Researcher: The target is 6-carboxytetrahydropterin synthase from Caudoviricetes, possibly just one domain of it. The site is a largely helical surface with neighbouring loops and strands, and the binder is a 78-residue minibinder.

Target sequence: MKKIWVTFRKAGFHRYPAAGTQGLEDVAYLAHPHRHLFHFKVAIEVFHDDREIEFHQFLNFLEAAVALNGLDYKSCEMIADDIAKIVAEKYPALYRTLEVEVSEDGECGVHAIYGISNGEVFG

Starting binder: SLEERISEYMASFGRALAIMSEEGLLNEEFRRKVADVLVKFKERMAKASGEEEKRRVFEEFQRELIGVVIERFREAQQ

In silico complex, binder last:
Amino acid sequence: MKKIWVTFRKAGFHRYPAAGTQGLEDVAYLAHPHRHLFHFKVAIEVFHDDREIEFHQFLNFLEAAVALNGLDYKSCEMIADDIAKIVAEKYPALYRTLEVEVSEDGECGVHAIYGISNGEVFG
Amino acid sequence: SLEERISEYMASFGRALAIMSEEGLLNEEFRRKVADVLVKFKERMAKASGEEEKRRVFEEFQRELIGVVIERFREAQQ
């Protein structure tokens, strides 16, 4: 299995909606919005070596789409799900493995693995 | 505030347009579709009453705009 990958960054606001609930009282301050520089890494399965998906075009698409999707009031997990849906819509025909990594300031984040096929996301 | 969020979103849209311009993706049909989405958004915001309805209108606008952009990238790769 081969994947191409791209990375990019975008500033946004982030919060943890569950912070401050029972068992999480010591991180209640995270329920308030605060500004982060989000780091993204997106890797998509390709089926042959002849540039089936060109990685500069993939990067430009993702940067434009993520800019328009927005990051506000979403967890890293939610943002990763949004990216998976955007990619599934762009590449609807064949089952592909997709990996999405969304990080706050490069310090912590989520790594999510999806299947995408016919505009649908599995995982 | 919602006004601030809309303003920041429009700046992000400007960044997306800059990327698309560099890639030669800004054609007349795309610009017309974007204009249609913007007109619809402006009209629905003017008619919306209350903050919750305005938030829903803004969220629908974002979905429509992303859809137009995804479609344009797909067309360019055929």

Modeller: All the structures and binding outcomes here are computational estimates, and none has been measured. The starting design has no reliable placement on the target.

Researcher: The first round puts valine in place of the binder's Tyr9, in helix 1, and tyrosine in place of Phe73, in helix 3. How does it fare?

Modeller: It is a poorer predicted binder than the start, which remains the running best. Neither design docks convincingly, so contacts cannot explain the difference.

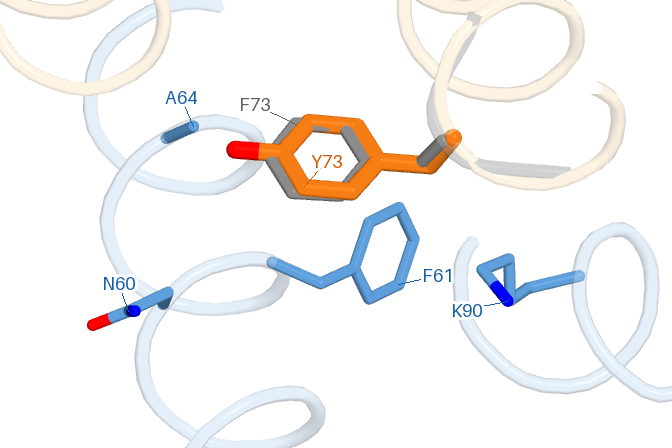
Tyrosine in place of Phe73 near target Asn60, Phe61, Ala64 and Lys90, with the old side chain gray, the new one orange and target residues blue. The close-ups each come from a single predicted structure, whose polar contacts are dashed; some don't hold up in repeat predictions, and the text doesn't count them.

Researcher: What about glutamate in place of Arg74, in helix 3?

Modeller: That comes out behind in the prediction and is dropped. It reverses a charge, but the binder's placement is still too uncertain to say what that charge faces.

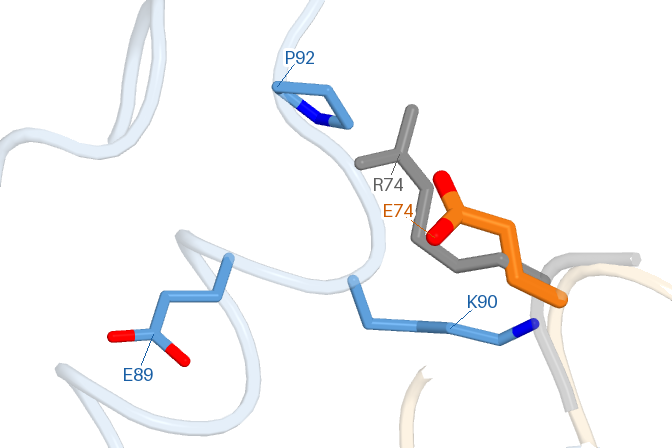
Glutamate in place of Arg74, with target Glu89, Lys90 and Pro92.

Researcher: And tyrosine in place of Phe13, in helix 1?

Modeller: This is a far better predicted binder and becomes the running best. The binder now has a well-defined position, with Tyr13 resting against the target's Leu68. An aromatic ring suits that hydrophobic neighbour, but phenylalanine has one too, so the contact does not explain why the hydroxyl helps so much.

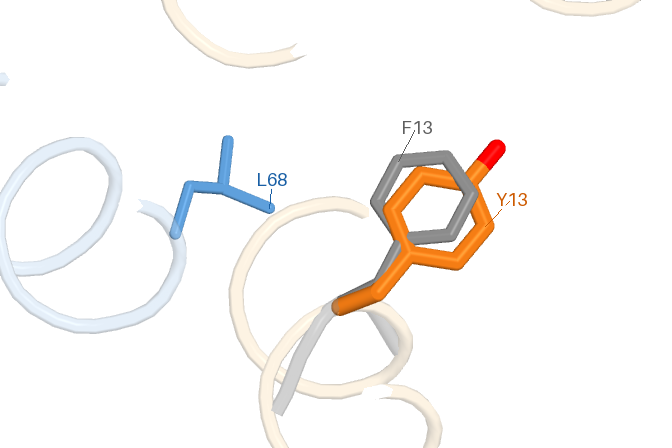
Tyrosine in place of Phe13, with target Leu68.

Researcher: Keeping Tyr13, what does leucine in place of Ile66 do?

Modeller: It comes out ahead in the prediction and is carried forward. Both side chains reach from helix 3 to the target's Ala65, Leu68, Asn69 and Ile86. With the same partners, the gain may reflect a better-fitting shape, or leucine's greater preference for helices.

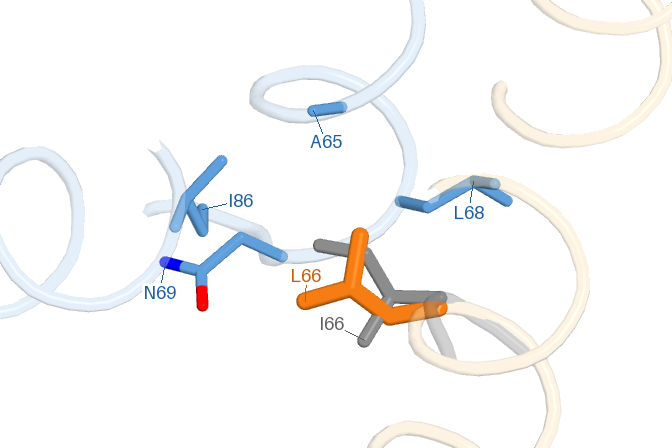
Leucine in place of Ile66, with target Ala65, Leu68, Asn69 and Ile86.

Researcher: How about methionine in place of Glu8, in helix 1, with glutamine in place of Leu65, in helix 3?

Modeller: The pair falls far behind the running best in the prediction. Methionine removes a negative charge near the target's Asp72, and touches both that residue and the target's Phe13. Gln65, however, only grazes the target's Leu68, where leucine sat snugly. Losing that hydrophobic contact could be costly, but the two effects cannot be separated.

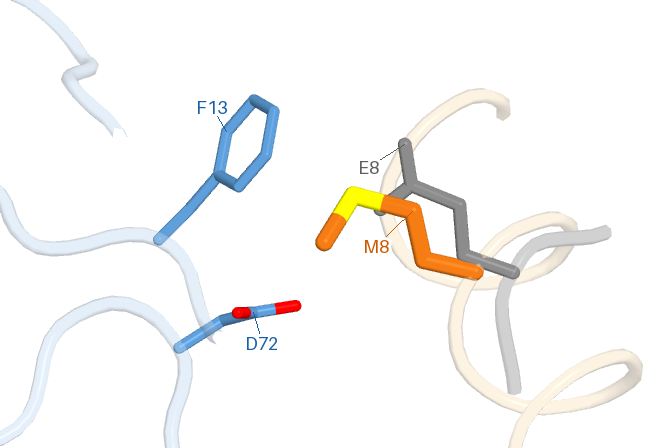
Methionine in place of Glu8, with target Phe13 and Asp72.

Researcher: Suppose glutamine goes in place of Phe73?

Modeller: The result is a much poorer predicted binder, with no dependable docking. The phenylalanine ring lies against the target's Asn60, Phe61, Ala64 and Lys90. A flexible, polar side chain probably cannot replace that broad nonpolar face.

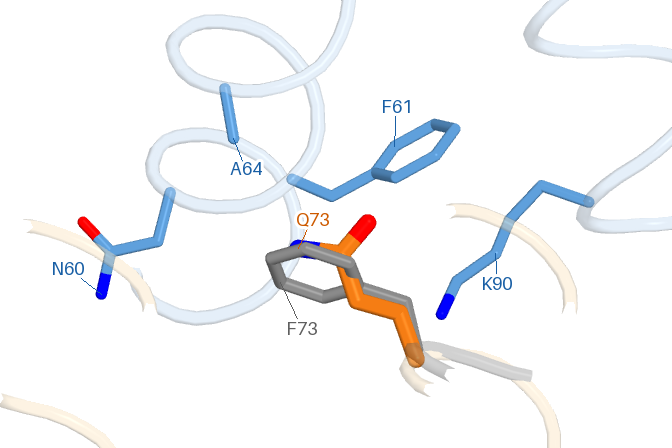
Glutamine in place of Phe73, with target Asn60, Phe61, Ala64 and Lys90.

Researcher: And leucine in place of Gln62, in helix 3?

Modeller: The prediction puts it far behind, and the binder's position becomes uncertain. Gln62 only brushes the target's Leu68 and Asn69, too little contact to account for so large a loss.

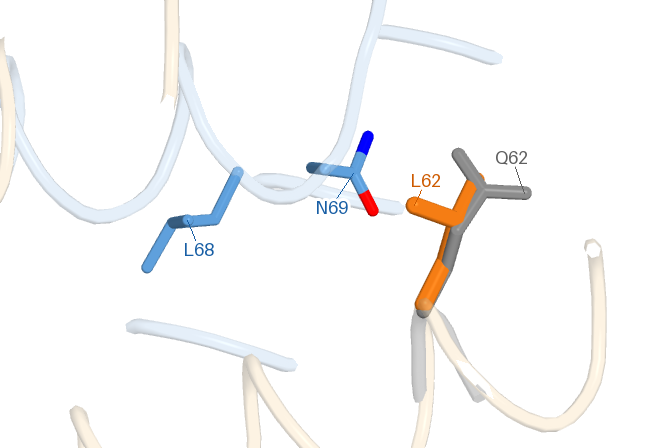
Leucine in place of Gln62, with target Leu68 and Asn69.

Researcher: What happens with asparagine in place of Ile19, in helix 1, plus leucine in place of Phe73?

Modeller: This is a far poorer predicted binder, and it finds no clear position. Ile19 covers the target's Asn60, Glu63 and Ala64, sharing two partners with Phe73. Making one residue polar and the other smaller may strip the same patch from both sides, though either mutation could dominate.

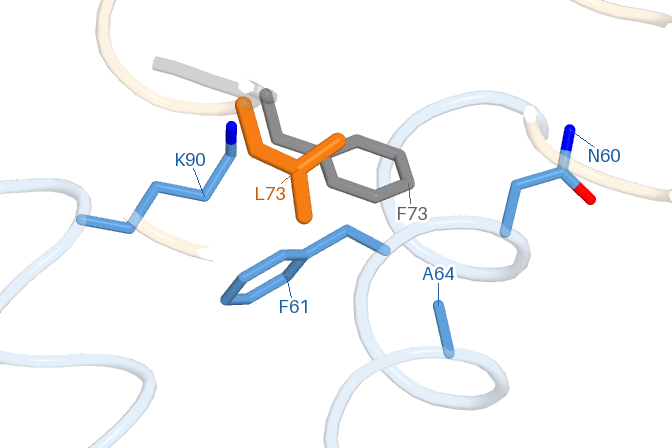
Leucine in place of Phe73, with target Asn60, Phe61, Ala64 and Lys90.

Researcher: Next, histidine in place of Tyr9 and valine in place of Ile19?

Modeller: Together they come out far behind in the prediction. Like tyrosine, His9 lies against the target's Leu68 and hydrogen-bonds to its backbone. The shorter Val19 keeps the target's Asn60 but loses Glu63 and Ala64, and the binder's Gln77 leaves the target's Gln57. This round alone cannot show which mutation is responsible.

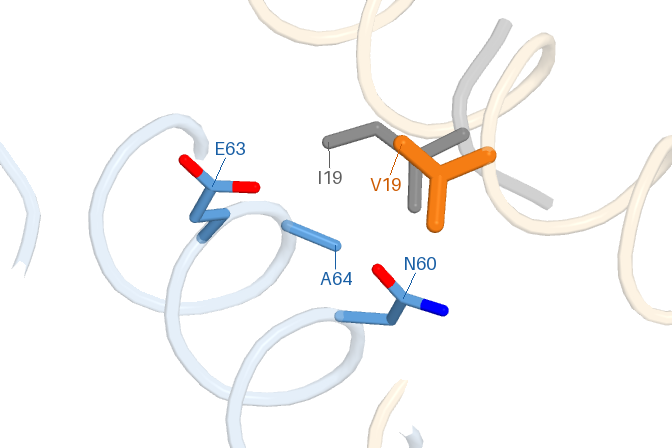
Valine in place of Ile19, with target Asn60, Glu63 and Ala64.

Researcher: What of aspartate in place of Ser12, in helix 1, with tryptophan in place of Phe73?

Modeller: That makes a better predicted binder, and both mutations join the running best. Serine's hydrogen bond to the target's Lys10 becomes a salt bridge, while contact with the target's Ala67 persists. Trp73 keeps the target's Asn60, Phe61 and Lys90 but gives up Ala64. Elsewhere, the binder's Gln77 trades the target's Gln57 for Tyr91, and the binder's Leu65 leaves the target's Leu68. Either the charge pairing or the larger ring could supply the gain.

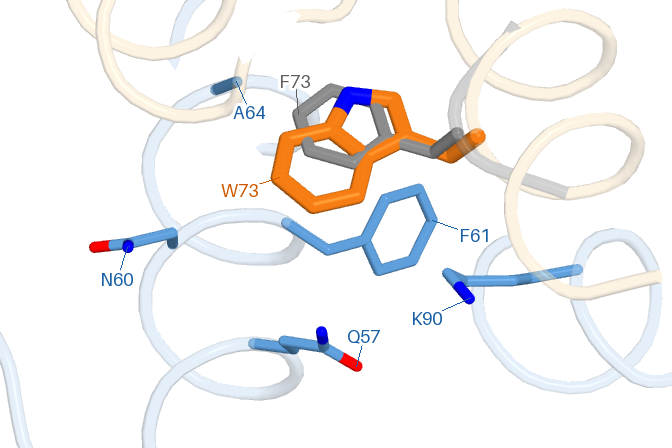
Tryptophan in place of Phe73, with target Gln57, Asn60, Phe61, Ala64 and Lys90.

Researcher: On that design, how do lysine in place of Arg5, in helix 1, and glutamine in place of Arg74 fare?

Modeller: They leave it far behind in the prediction. Lys5 still touches the target's Tyr73 and gains a hydrogen bond to it, but arginine's salt bridge to the target's Asp72 is gone. Gln74 keeps a hydrogen bond to the backbone of the target's Glu89, while shifting from Pro92 to Lys90. The binder's Gln77 adds a hydrogen bond to the target's Glu52 backbone. The new bonds apparently do not make up for losing the two arginines.

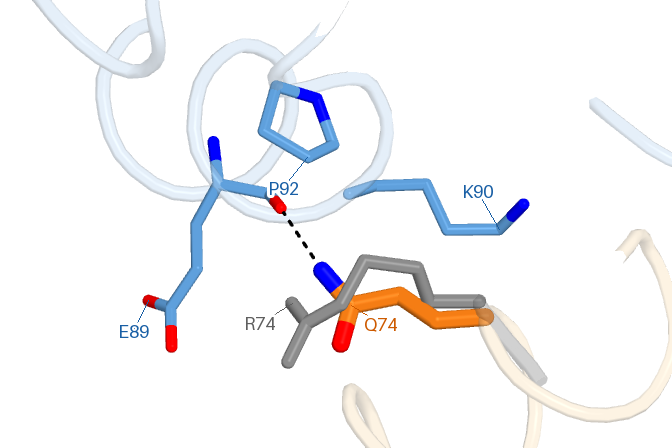
Glutamine in place of Arg74, with target Glu89, Lys90 and Pro92.

Researcher: And phenylalanine in place of Tyr9, with tyrosine in place of Glu23, both in helix 1?

Modeller: Here we get a much poorer predicted binder that cannot be placed reliably. Phenylalanine lacks the hydroxyl for bonding to the target's Leu68 backbone, and a bulky ring replaces the glutamate that hydrogen-bonds to the target's Asn60. Either polar anchor may matter.

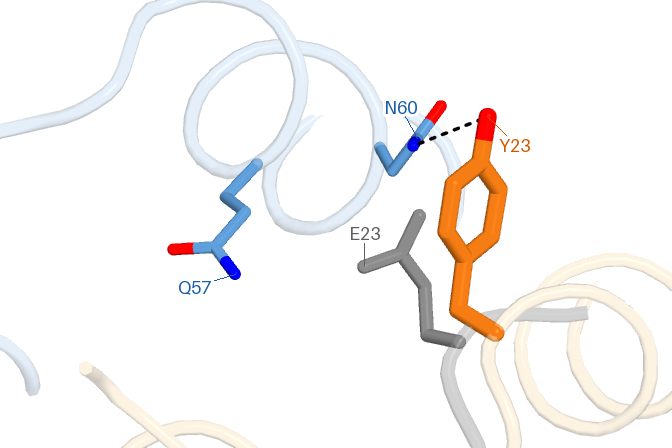
Tyrosine in place of Glu23, with target Gln57 and Asn60.

Researcher: What does lysine in place of Glu8 do by itself?

Modeller: It comes out behind in the prediction. Lysine turns a like-charge pairing with the target's Asp72 into a salt bridge and also touches the target's Phe13. Those contacts look favorable and do not explain the loss. One possibility is that glutamate helps steady the binder's own helix near Arg5.

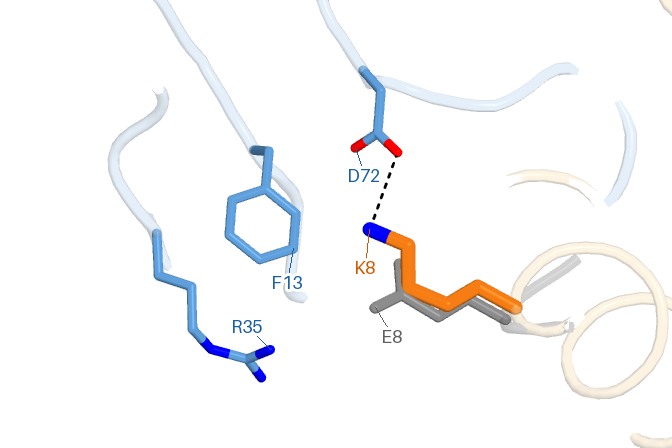
Lysine in place of Glu8, with target Phe13, Arg35 and Asp72.

Researcher: How about glutamate in place of Asp12, with threonine in place of Ile70, in helix 3?

Modeller: The combination is a far poorer predicted binder. Glu12 preserves both the salt bridge to the target's Lys10 and the contact with Ala67. Ile70 nestles among the target's Phe61, Ile86, Glu89 and Lys90, whereas the smaller, polar threonine just skims Glu89. That lost packing is the likelier cause, although it is not isolated.

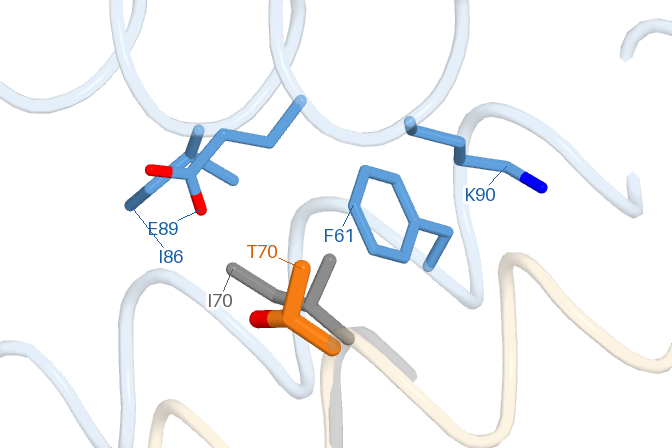
Threonine in place of Ile70, with target Phe61, Ile86, Glu89 and Lys90.

Researcher: And asparagine in place of Gln62?

Modeller: In the prediction it lands far behind. Glutamine's light touches on the target's Leu68, Asn69 and Gly70 shrink to Leu68 alone. Since leucine also fares badly, the position may need both length and polarity, but such faint contacts cannot establish that.

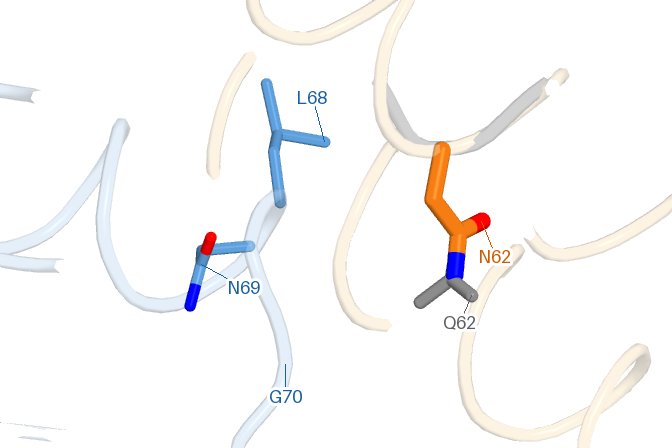
Asparagine in place of Gln62, with target Leu68, Asn69 and Gly70.

Researcher: What about isoleucine in place of Trp73?

Modeller: It is a much poorer predicted binder, without a settled position. Tryptophan spans the target's Asn60, Phe61 and Lys90. With glutamine also doing poorly here, this suggests a need for a broad aromatic face that a compact hydrophobic side chain cannot meet.

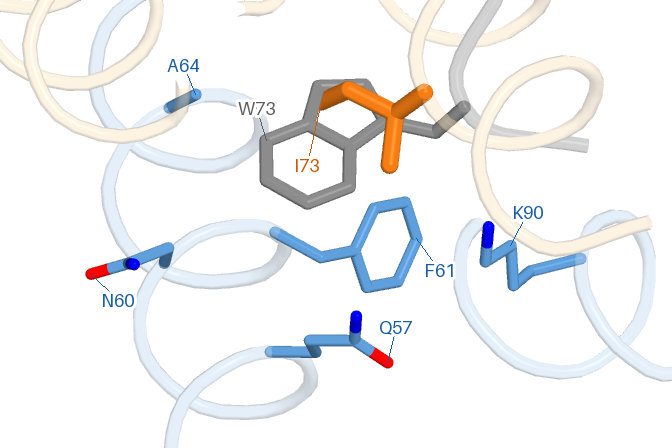
Isoleucine in place of Trp73, with target Gln57, Asn60, Phe61, Ala64 and Lys90.

Researcher: Then glycine in place of Asp12, with proline in place of Leu66?

Modeller: These come out far behind in the prediction, and the docking becomes unreliable. Glycine cannot form the salt bridge to the target's Lys10, and proline replaces a leucine seated against the target's Ala65, Asn69 and Ile86. Both also tend to destabilize helices, so the binder's own fold may suffer.

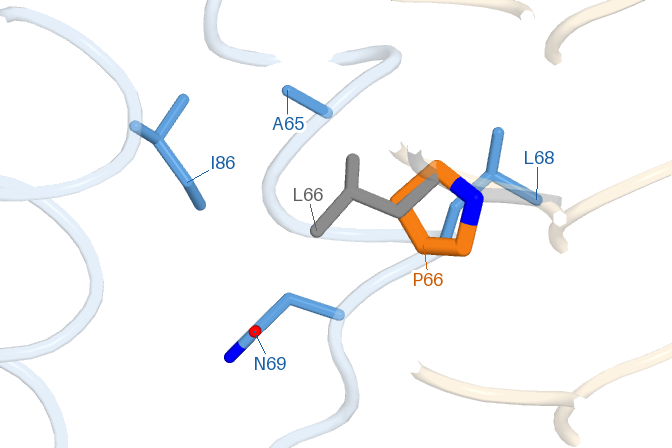
Proline in place of Leu66, laid onto the earlier design's pose, with target Ala65, Leu68, Asn69 and Ile86.

Researcher: What does valine in place of Ile19 do alone?

Modeller: It comes out about level in the prediction, so the running best keeps isoleucine. Valine again loses the target's Glu63 and Ala64, but the binder's Trp73 picks up Ala64, and its Arg5 packs more closely with the target's Asp72. This tolerance points to His9 as the problem in the earlier pairing, although that design had Ser12 and Phe73.

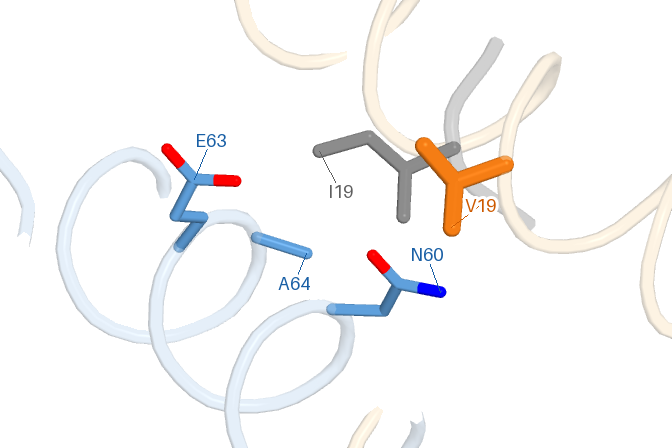
Valine in place of Ile19, with target Asn60, Glu63 and Ala64.

Researcher: Which design is best overall?

Modeller: The one carrying Asp12, Tyr13, Leu66 and Trp73. It is a far better predicted binder than the start, with a confidently modelled interface.

Final binder: SLEERISEYMADYGRALAIMSEEGLLNEEFRRKVADVLVKFKERMAKASGEEEKRRVFEEFQRELLGVVIERWREAQQ

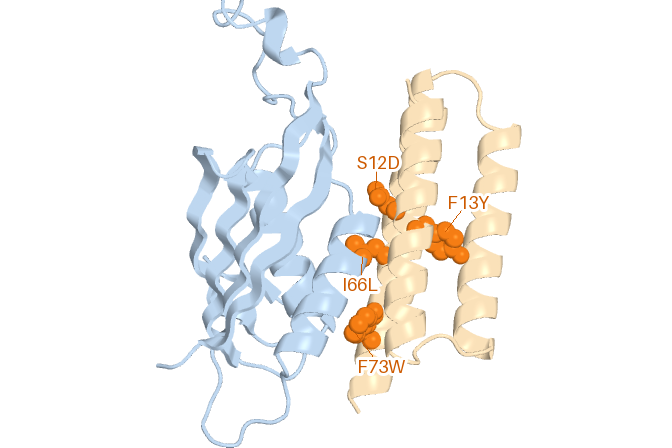
The final complex, with the target pale blue, the binder pale orange and side chains that differ from the start as orange spheres.

Researcher: So what does this target want from a binder?

Modeller: The predictions favor two helices laying nonpolar side chains over its helical face. The binder's Tyr9, Tyr13, Ala16 and Val69 surround the target's Leu68, with tyrosine clearly preferred to phenylalanine at binder position 13. Leu66 and Ile70 of the binder cover the target's Ile86, and binder position 73 suits a large aromatic ring against the target's Phe61. Binder position 19 accepts isoleucine or valine.

Around that core, the favored design pairs binder Arg5 with target Asp72 and binder Asp12 with target Lys10. Its Tyr9, Glu23, Arg74 and Gln77 hydrogen-bond to the target's Leu68, Asn60, Glu89 and Lys90, respectively, though the value of each bond is not isolated.

The predictions favor keeping the binder's Glu8 and Gln62, even though their contacts look unpromising. They argue against nonaromatic residues at binder position 73 and, less directly, against polar residues in the packed core or glycine and proline within the interface helices.